Researcher: Which two sequences are we starting from?

Modeller: The target is an isochorismatase-like domain-containing protein from Nocardioidaceae.
Target: MTYAVQALLIVDMQVDYFNDSELERCRDDLVAACNTLAARASAAGALVIEVRTEHTRDRSTWALNMRDDDSGMVIEGTTGAEPVAGLHTDEAITVIKTRDSAFFRTELEDLLAAHGIETIALTGVSTESCIATTAADPYARDLRVVLVDEAVASVDPGLNRRTQEQLEKQYRQPTVRLDDVTFTAPGEQLTA
The binder is a 64-residue minibinder built mainly from two helices.
Starting binder: MEIVRRRIEKAQRNFALLLRQFEAAAGGGDPETARHLARVLEAVARQIERYTRNYPEDVREALQ

Here is the predicted structure of the unmutated complex.
Amino acid sequence: MTYAVQALLIVDMQVDYFNDSELERCRDDLVAACNTLAARASAAGALVIEVRTEHTRDRSTWALNMRDDDSGMVIEGTTGAEPVAGLHTDEAITVIKTRDSAFFRTELEDLLAAHGIETIALTGVSTESCIATTAADPYARDLRVVLVDEAVASVDPGLNRRTQEQLEKQYRQPTVRLDDVTFTAPGEQLTA
Amino acid sequence: MEIVRRRIEKAQRNFALLLRQFEAAAGGGDPETARHLARVLEAVARQIERYTRNYPEDVREALQ
């Protein structure tokens, strides 16, 4: 079955999320999958959005876990906040977020609406946190979401699968194979 | 430093692209799309302004 989408979101593919983490083992495969999808999206004239978490040095944006641990990550202007090596983001529009959902206090909703986006593909890390919240949020906005199996990851494979199953069951947001994803230009009718 | 400079340059490129899209929507009689793009442009501009305030040396390098 083929899934036609109008935008690709690449979420939190940043150095700090991979270094000193079990995610490091799948980093190269994730990058390759994201790059394959980004190239397809660009070739079709679909929207490519790079979503990055960046926190301020003065801690004003820090989430509760960072404050409780007195330990920040993905700090703006640091190598840790940069995209991982090999990720192709040149043609992406960059959206900066400070919480798990890419929609929380960002321009993402307006950006998608401006381009007539009805269906998005989500990629990046981690499946149970930033991906899951970024998937669940647009459900209330009547946006359709697919996750790309080869392009999402978690340190916990069991949690990865349980999260994917919940998103499909509750929100009809399936996890699909990379080879089954196609892109259309924004505003065009989706076809199967 | 170079990281912030590249972020500012990317934001400027995104702004320019989105501005062209705004002009097309506004000129093409699509006020709903134009309103959405105006909000996106405002967000990108606020990000650039924040970098200008917080990293003035890196902004100066980016404007060279």

Researcher: Where does the binder sit, and how firm is the evidence?

Modeller: Binder helix 1 runs past the target's R52, its 76–82 stretch and its strand around I93 and T94. Helix 2 lies along the target helix holding E107, D110, A113 and A114, and its far end nears E54 and E76. So the site mixes acidic residues with small greasy patches. Every structure and outcome here is a model's prediction; none has been tested in the lab.

Researcher: Trial 1 makes two substitutions, N14D in helix 1 and N54L near the end of helix 2. Would swapping the starting design for this variant improve our predicted hit?

Modeller: Yes, a plain predicted improvement, so it becomes the running best. N14 rests against the target's I93. D14 keeps that contact and adds a side-chain H-bond to the backbone of the target's T94, which may help. Position 54 only grazes the target's E76 either way, and K10 loses an H-bond to the backbone of T89. The two substitutions aren't separated.

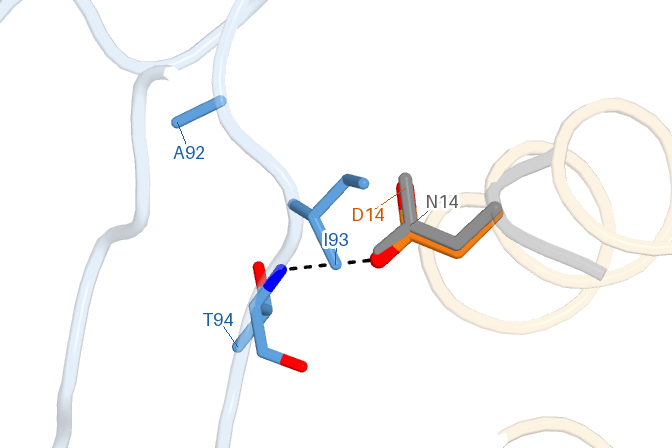
Close-up of N14D with the target's A92, I93 and T94; the old side chain is gray, the new one orange and the target's residues blue. These views use one predicted model apiece and draw its polar contacts as dashes; only those that persist from model to model count as bonds in the text.

Researcher: Trial 2 adds D30R in the loop, plus H36R and Q47N in helix 2. How do they change binding?

Modeller: They plainly boost it, by prediction, and all three carry forward. H36 has an H-bond to the target's D110 and touches A113 and A114. R36 keeps those neighbors and forms a salt bridge with D110, a good match of opposite charges. N47 now rests on the target's I96, which Q47 only brushed, and R30 grazes L190. Elsewhere, R7 trades a salt bridge with the target's E54 for one with E82. The gain belongs to the set.

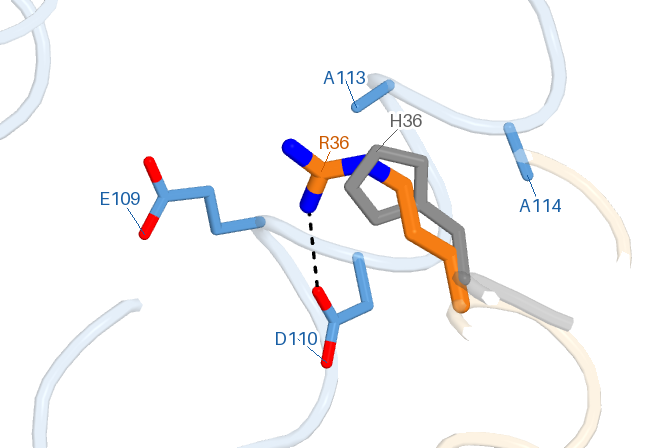
Close-up of H36R with the target's E109, D110, A113 and A114.

Researcher: Trial 3 pairs K10Q in helix 1 with R50N in helix 2. Does that render the binder less effective?

Modeller: Yes, much less effective, by prediction; the running best stays. K10 has H-bonds to T94 and to the backbone of A92 on the target. Q10 keeps T94 and gains R52, but loses A92. R50 has salt bridges with the target's E54 and E76, while N50 has no steady contact. Asparagine is uncharged, so losing that pairing may contribute. The binder also shifts on the target, which blurs the comparison.

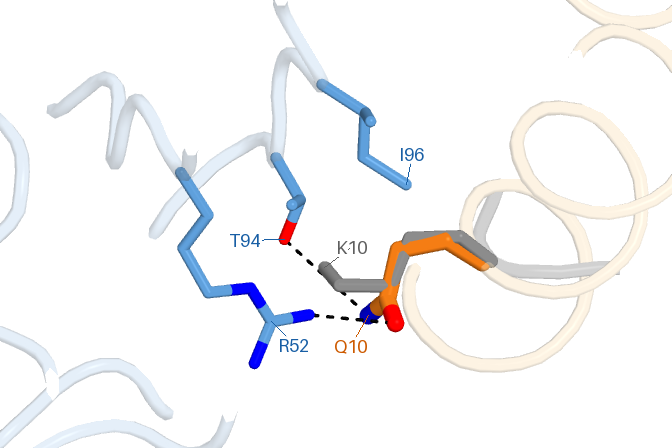
Close-up of K10Q with the target's R52, T94 and I96, the old binder laid onto the new pose.

Researcher: Trial 4 combines R6K in helix 1 with L37V and R50N in helix 2. What happens to binding?

Modeller: It likely goes down, and by a lot; nothing is carried forward. R6 has a salt bridge with the target's E82, but K6 makes no steady contact. V37 is smaller than L37 and merely grazes A114. N50 again lacks the salt bridges to E54 and E76. Contacts from N47, Y51 and L54 disappear too. Lost charge pairing at position 50 is a plausible factor, not an isolated one.

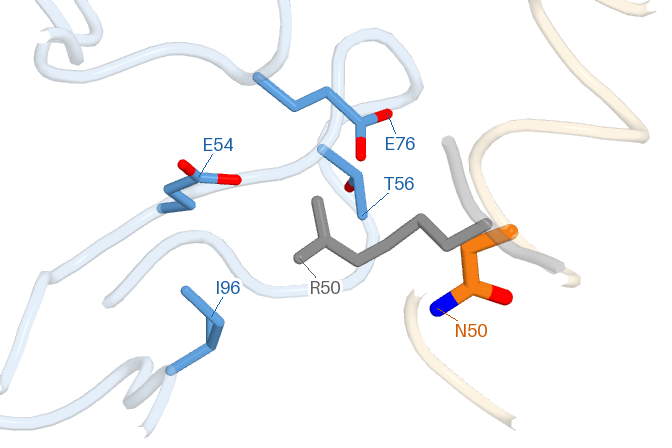
Close-up of R50N with the target's E54, T56, E76 and I96.

Researcher: Trial 5 is D14M and R20I, both in helix 1. What happens to affinity?

Modeller: Predicted affinity falls, plainly though not drastically, so the running best stands. M14 still rests on the target's I93 but loses the H-bond to the backbone of T94, which its nonpolar side chain can't replace. That may be part of the cost. R20 only skims A192, and I20 doesn't reach it. I3 also loses G77, T78 and T79, while K10 gains a salt bridge with the target's E50.

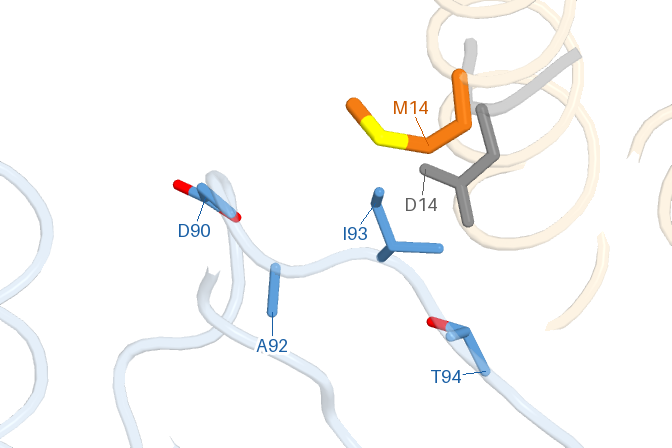
Close-up of D14M with the target's D90, A92, I93 and T94.

Researcher: Trial 6 tries Q21E in helix 1, R30E in the loop and T33V in helix 2. Would swapping the running best for this variant improve our predicted hit?

Modeller: No, it's a lateral change, and the running best is kept. E21 retains Q21's H-bond to the target's H115 but drops the contact with L190. E30 loses R30's faint touch on L190, and V33 stays against A114 as T33 did. The main contacts survive, which probably explains the small effect.

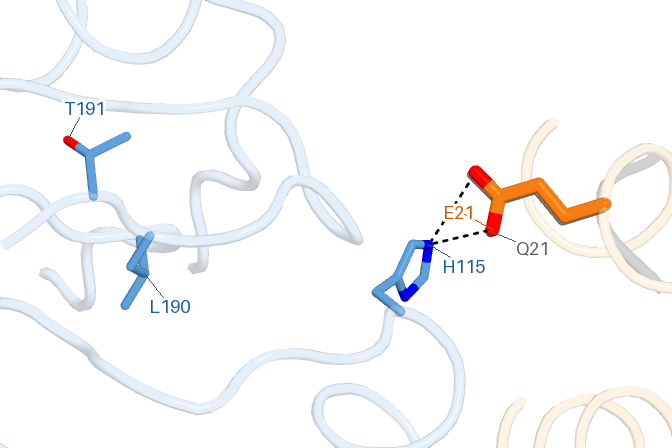
Close-up of Q21E with the target's H115, L190 and T191.

Researcher: Trial 7 brings R6N and L18A in helix 1 with N47S in helix 2. How do they change binding?

Modeller: They erode it badly, by prediction, and the running best is unchanged. R6's salt bridge with the target's E82, L18's contact with I93 and N47's contact with I96 all vanish. Alanine is much smaller than leucine, so a lost greasy contact at I93 may matter. R50 also loses its salt bridge with E54. The trial can't rank these losses.

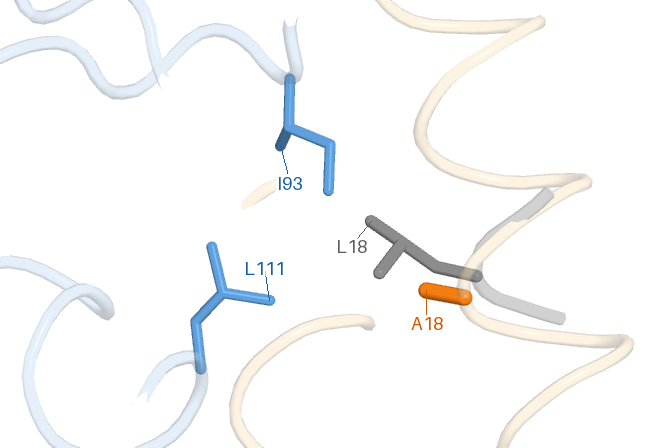
Close-up of L18A with the target's I93 and L111.

Researcher: Trial 8 has D14E in helix 1 and A43V in helix 2. Does that render the binder less effective?

Modeller: Yes, far less effective, by prediction, so neither is kept. E14 still touches the target's I93, but its H-bond goes to H115 instead of the backbone of T94. V43 stays against E107, as A43 did. The whole binder is placed differently, so these local contacts don't explain the drop.

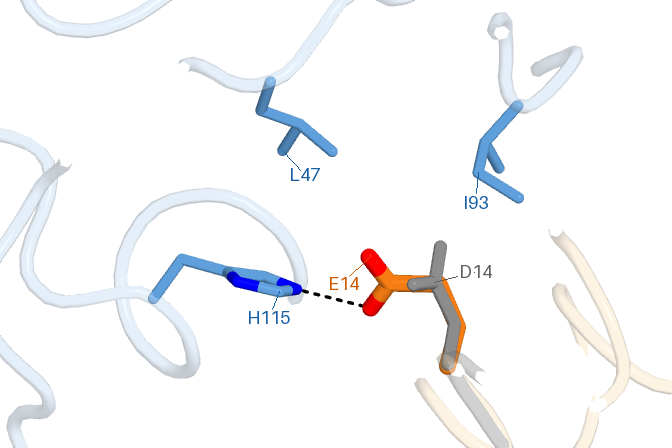
Close-up of D14E with the target's L47, I93 and H115, the old binder laid onto the new pose.

Researcher: Trial 9 is R6M and R20E, both in helix 1. What happens to binding?

Modeller: It likely stays put, and the running best remains. M6 can't form R6's salt bridge with the target's E82 and only brushes it. E20 loses R20's light touch on A192. Perhaps the E82 pairing from position 6 is dispensable, since R7 also pairs with E82 in the running best.

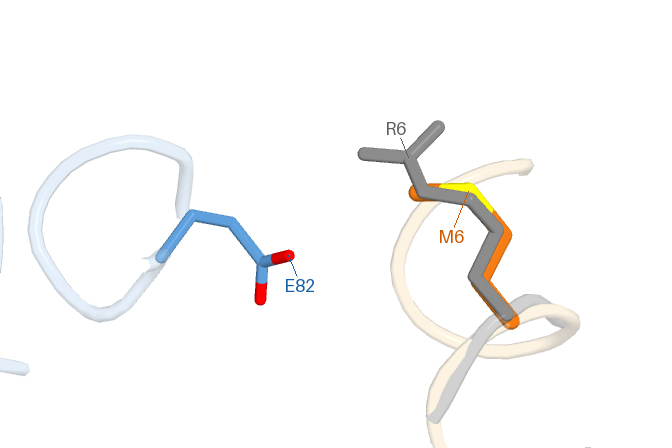
Close-up of R6M with the target's E82.

Researcher: Trial 10 makes R7E and D14E in helix 1 and A38F in helix 2. What happens to affinity?

Modeller: Predicted affinity falls sharply; the running best stays. R7 has a salt bridge with the target's E82 but sits near the like-charged R52. E7 reverses that, pairing with R52 and giving up E82. E14 keeps D14's contacts with I93 and T94, and position 38 meets no target residue either way. I3 loses G77, T78 and T79. The reversed charge at position 7 is a suspect, but the contacts don't settle it.

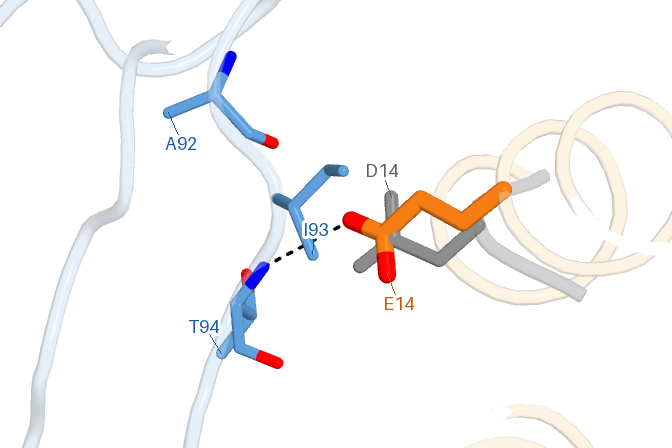
Close-up of D14E with the target's A92, I93 and T94.

Researcher: Trial 11 has D14R in helix 1, with A43L and R50F in helix 2. Would swapping the running best for this variant improve our predicted hit?

Modeller: No, a severe predicted setback, and the running best holds. The model can't place this binder reliably, so there are no new contacts to interpret. What is at stake is D14's H-bond to the backbone of T94, A43's contact with E107 and R50's salt bridges with E54 and E76. Phenylalanine has no charge to offer those two acids, which may contribute.

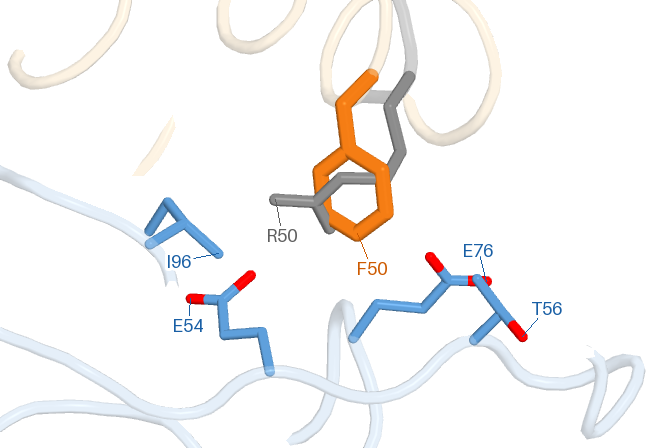
Close-up of R50F with the target's E54, T56, E76 and I96.

Researcher: Trial 12 combines R7L in helix 1, R30P in the loop and L54N in helix 2. How do they change binding?

Modeller: They plainly erode it, by prediction, so the running best is retained. L7 loses the salt bridge with the target's E82 and only skims R52, E54 and G77; its lack of charge may be a factor. P30 misses L190. N54 gains an H-bond to E76 but gives up L54's contact with R57. N47 and Y51 lose contacts as well.

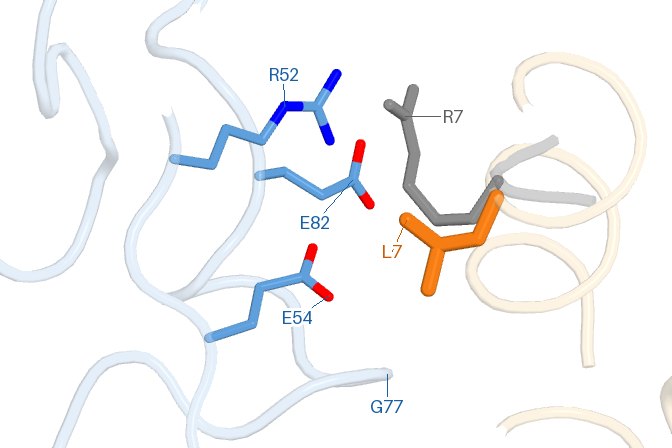
Close-up of R7L with the target's R52, E54, G77 and E82.

Researcher: Trial 13 puts R7P, L17I and L18P into helix 1. Does that render the binder less effective?

Modeller: Yes, drastically so, by prediction; none are kept. P7 leaves R52 and E82 for the target's E91. I17 moves from I93 and A192 to H115 and E188, and P18 moves from I93 to H115. The binder's placement changes altogether. Proline fits poorly inside a helix, so two of them may well disturb helix 1.

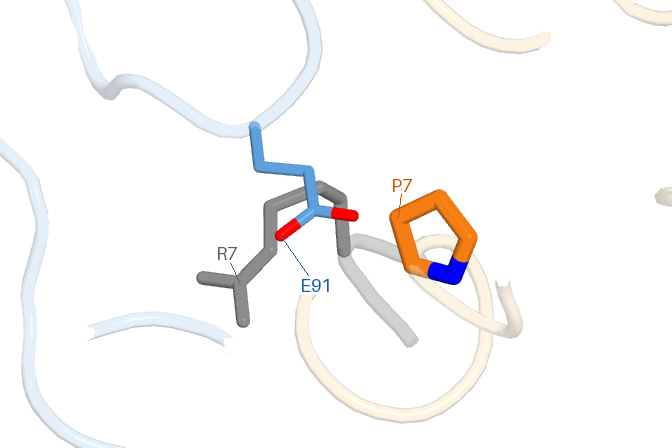
Close-up of R7P with the target's E91, the old binder laid onto the new pose.

Researcher: Trial 14 is K10L in helix 1 with R36K and L37F in helix 2. What happens to binding?

Modeller: It likely goes down, by a wide margin, and the running best stays. L10 loses the H-bonds to T94 and to the backbone of A92, which a nonpolar side chain can't make. K36 still touches D110, A113 and A114 but loses the salt bridge. F37 keeps A114 and adds H115. The lost polar contacts probably outweigh that extra one.

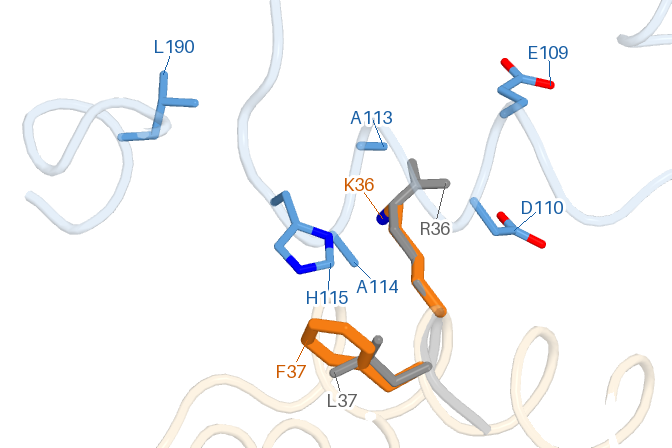
Close-up of R36K and L37F with the target's E109, D110, A113, A114, H115 and L190.

Researcher: Trial 15 has D14N in helix 1 and R36H in helix 2. What happens to affinity?

Modeller: Predicted affinity falls steeply, so the running best is unchanged. N14 keeps D14's contacts with I93 and T94 and adds an H-bond to the backbone of A92. H36 keeps an H-bond to D110 but loses the salt bridge, a possible reason for the drop. R7, N47 and R50 also lose contacts with R52, I96 and E76.

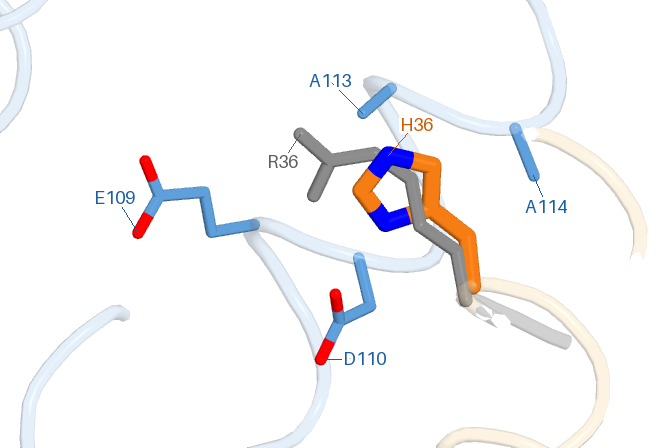
Close-up of R36H with the target's E109, D110, A113 and A114.

Researcher: So which design stands at the end?

Modeller: The trial 2 variant, carrying N14D, D30R, H36R, Q47N and N54L. It is predicted to be far better than the starting design.
Best design: MEIVRRRIEKAQRDFALLLRQFEAAAGGGRPETARRLARVLEAVARNIERYTRLYPEDVREALQ

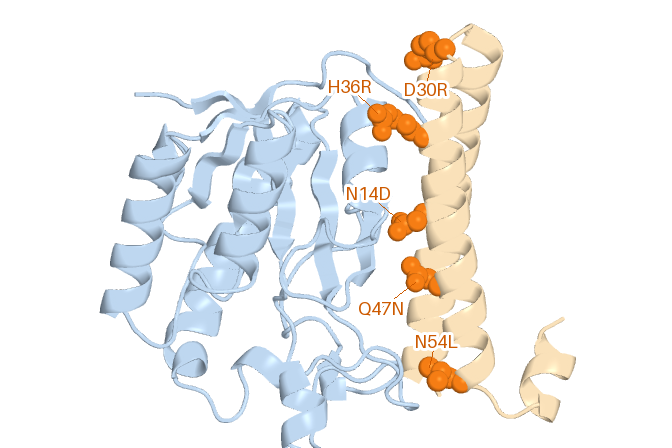
The whole complex, target pale blue and binder pale orange, with the side chains that differ from the start as orange spheres.

Researcher: What does this target want from a binder?

Modeller: The predictions favor positive charge facing its acids: R36 and R39 at D110, R50 at E54 and E76, and R7 at E82. Every replacement tried at 7, 36 or 50 comes with a predicted loss, though always alongside other substitutions. R6 looks less critical, since R6M with R20E changes little.

In helix 1, they favor K10 for its H-bonds near A92 and T94, and D14 beside I93 and T94. Glutamate and asparagine at 14 can keep similar contacts and still appear in much weaker variants, so contacts alone don't explain that preference. L17 and L18 supply greasy contact at I93, and L37 does so at A114.

Positions 21, 30 and 33 seem more forgiving, as Q21E, R30E and T33V together are neutral. The things to avoid are uncharged or acidic residues at 7, uncharged ones at 50, and proline within helix 1. Because no trial tests a substitution alone, these are leanings, not rules.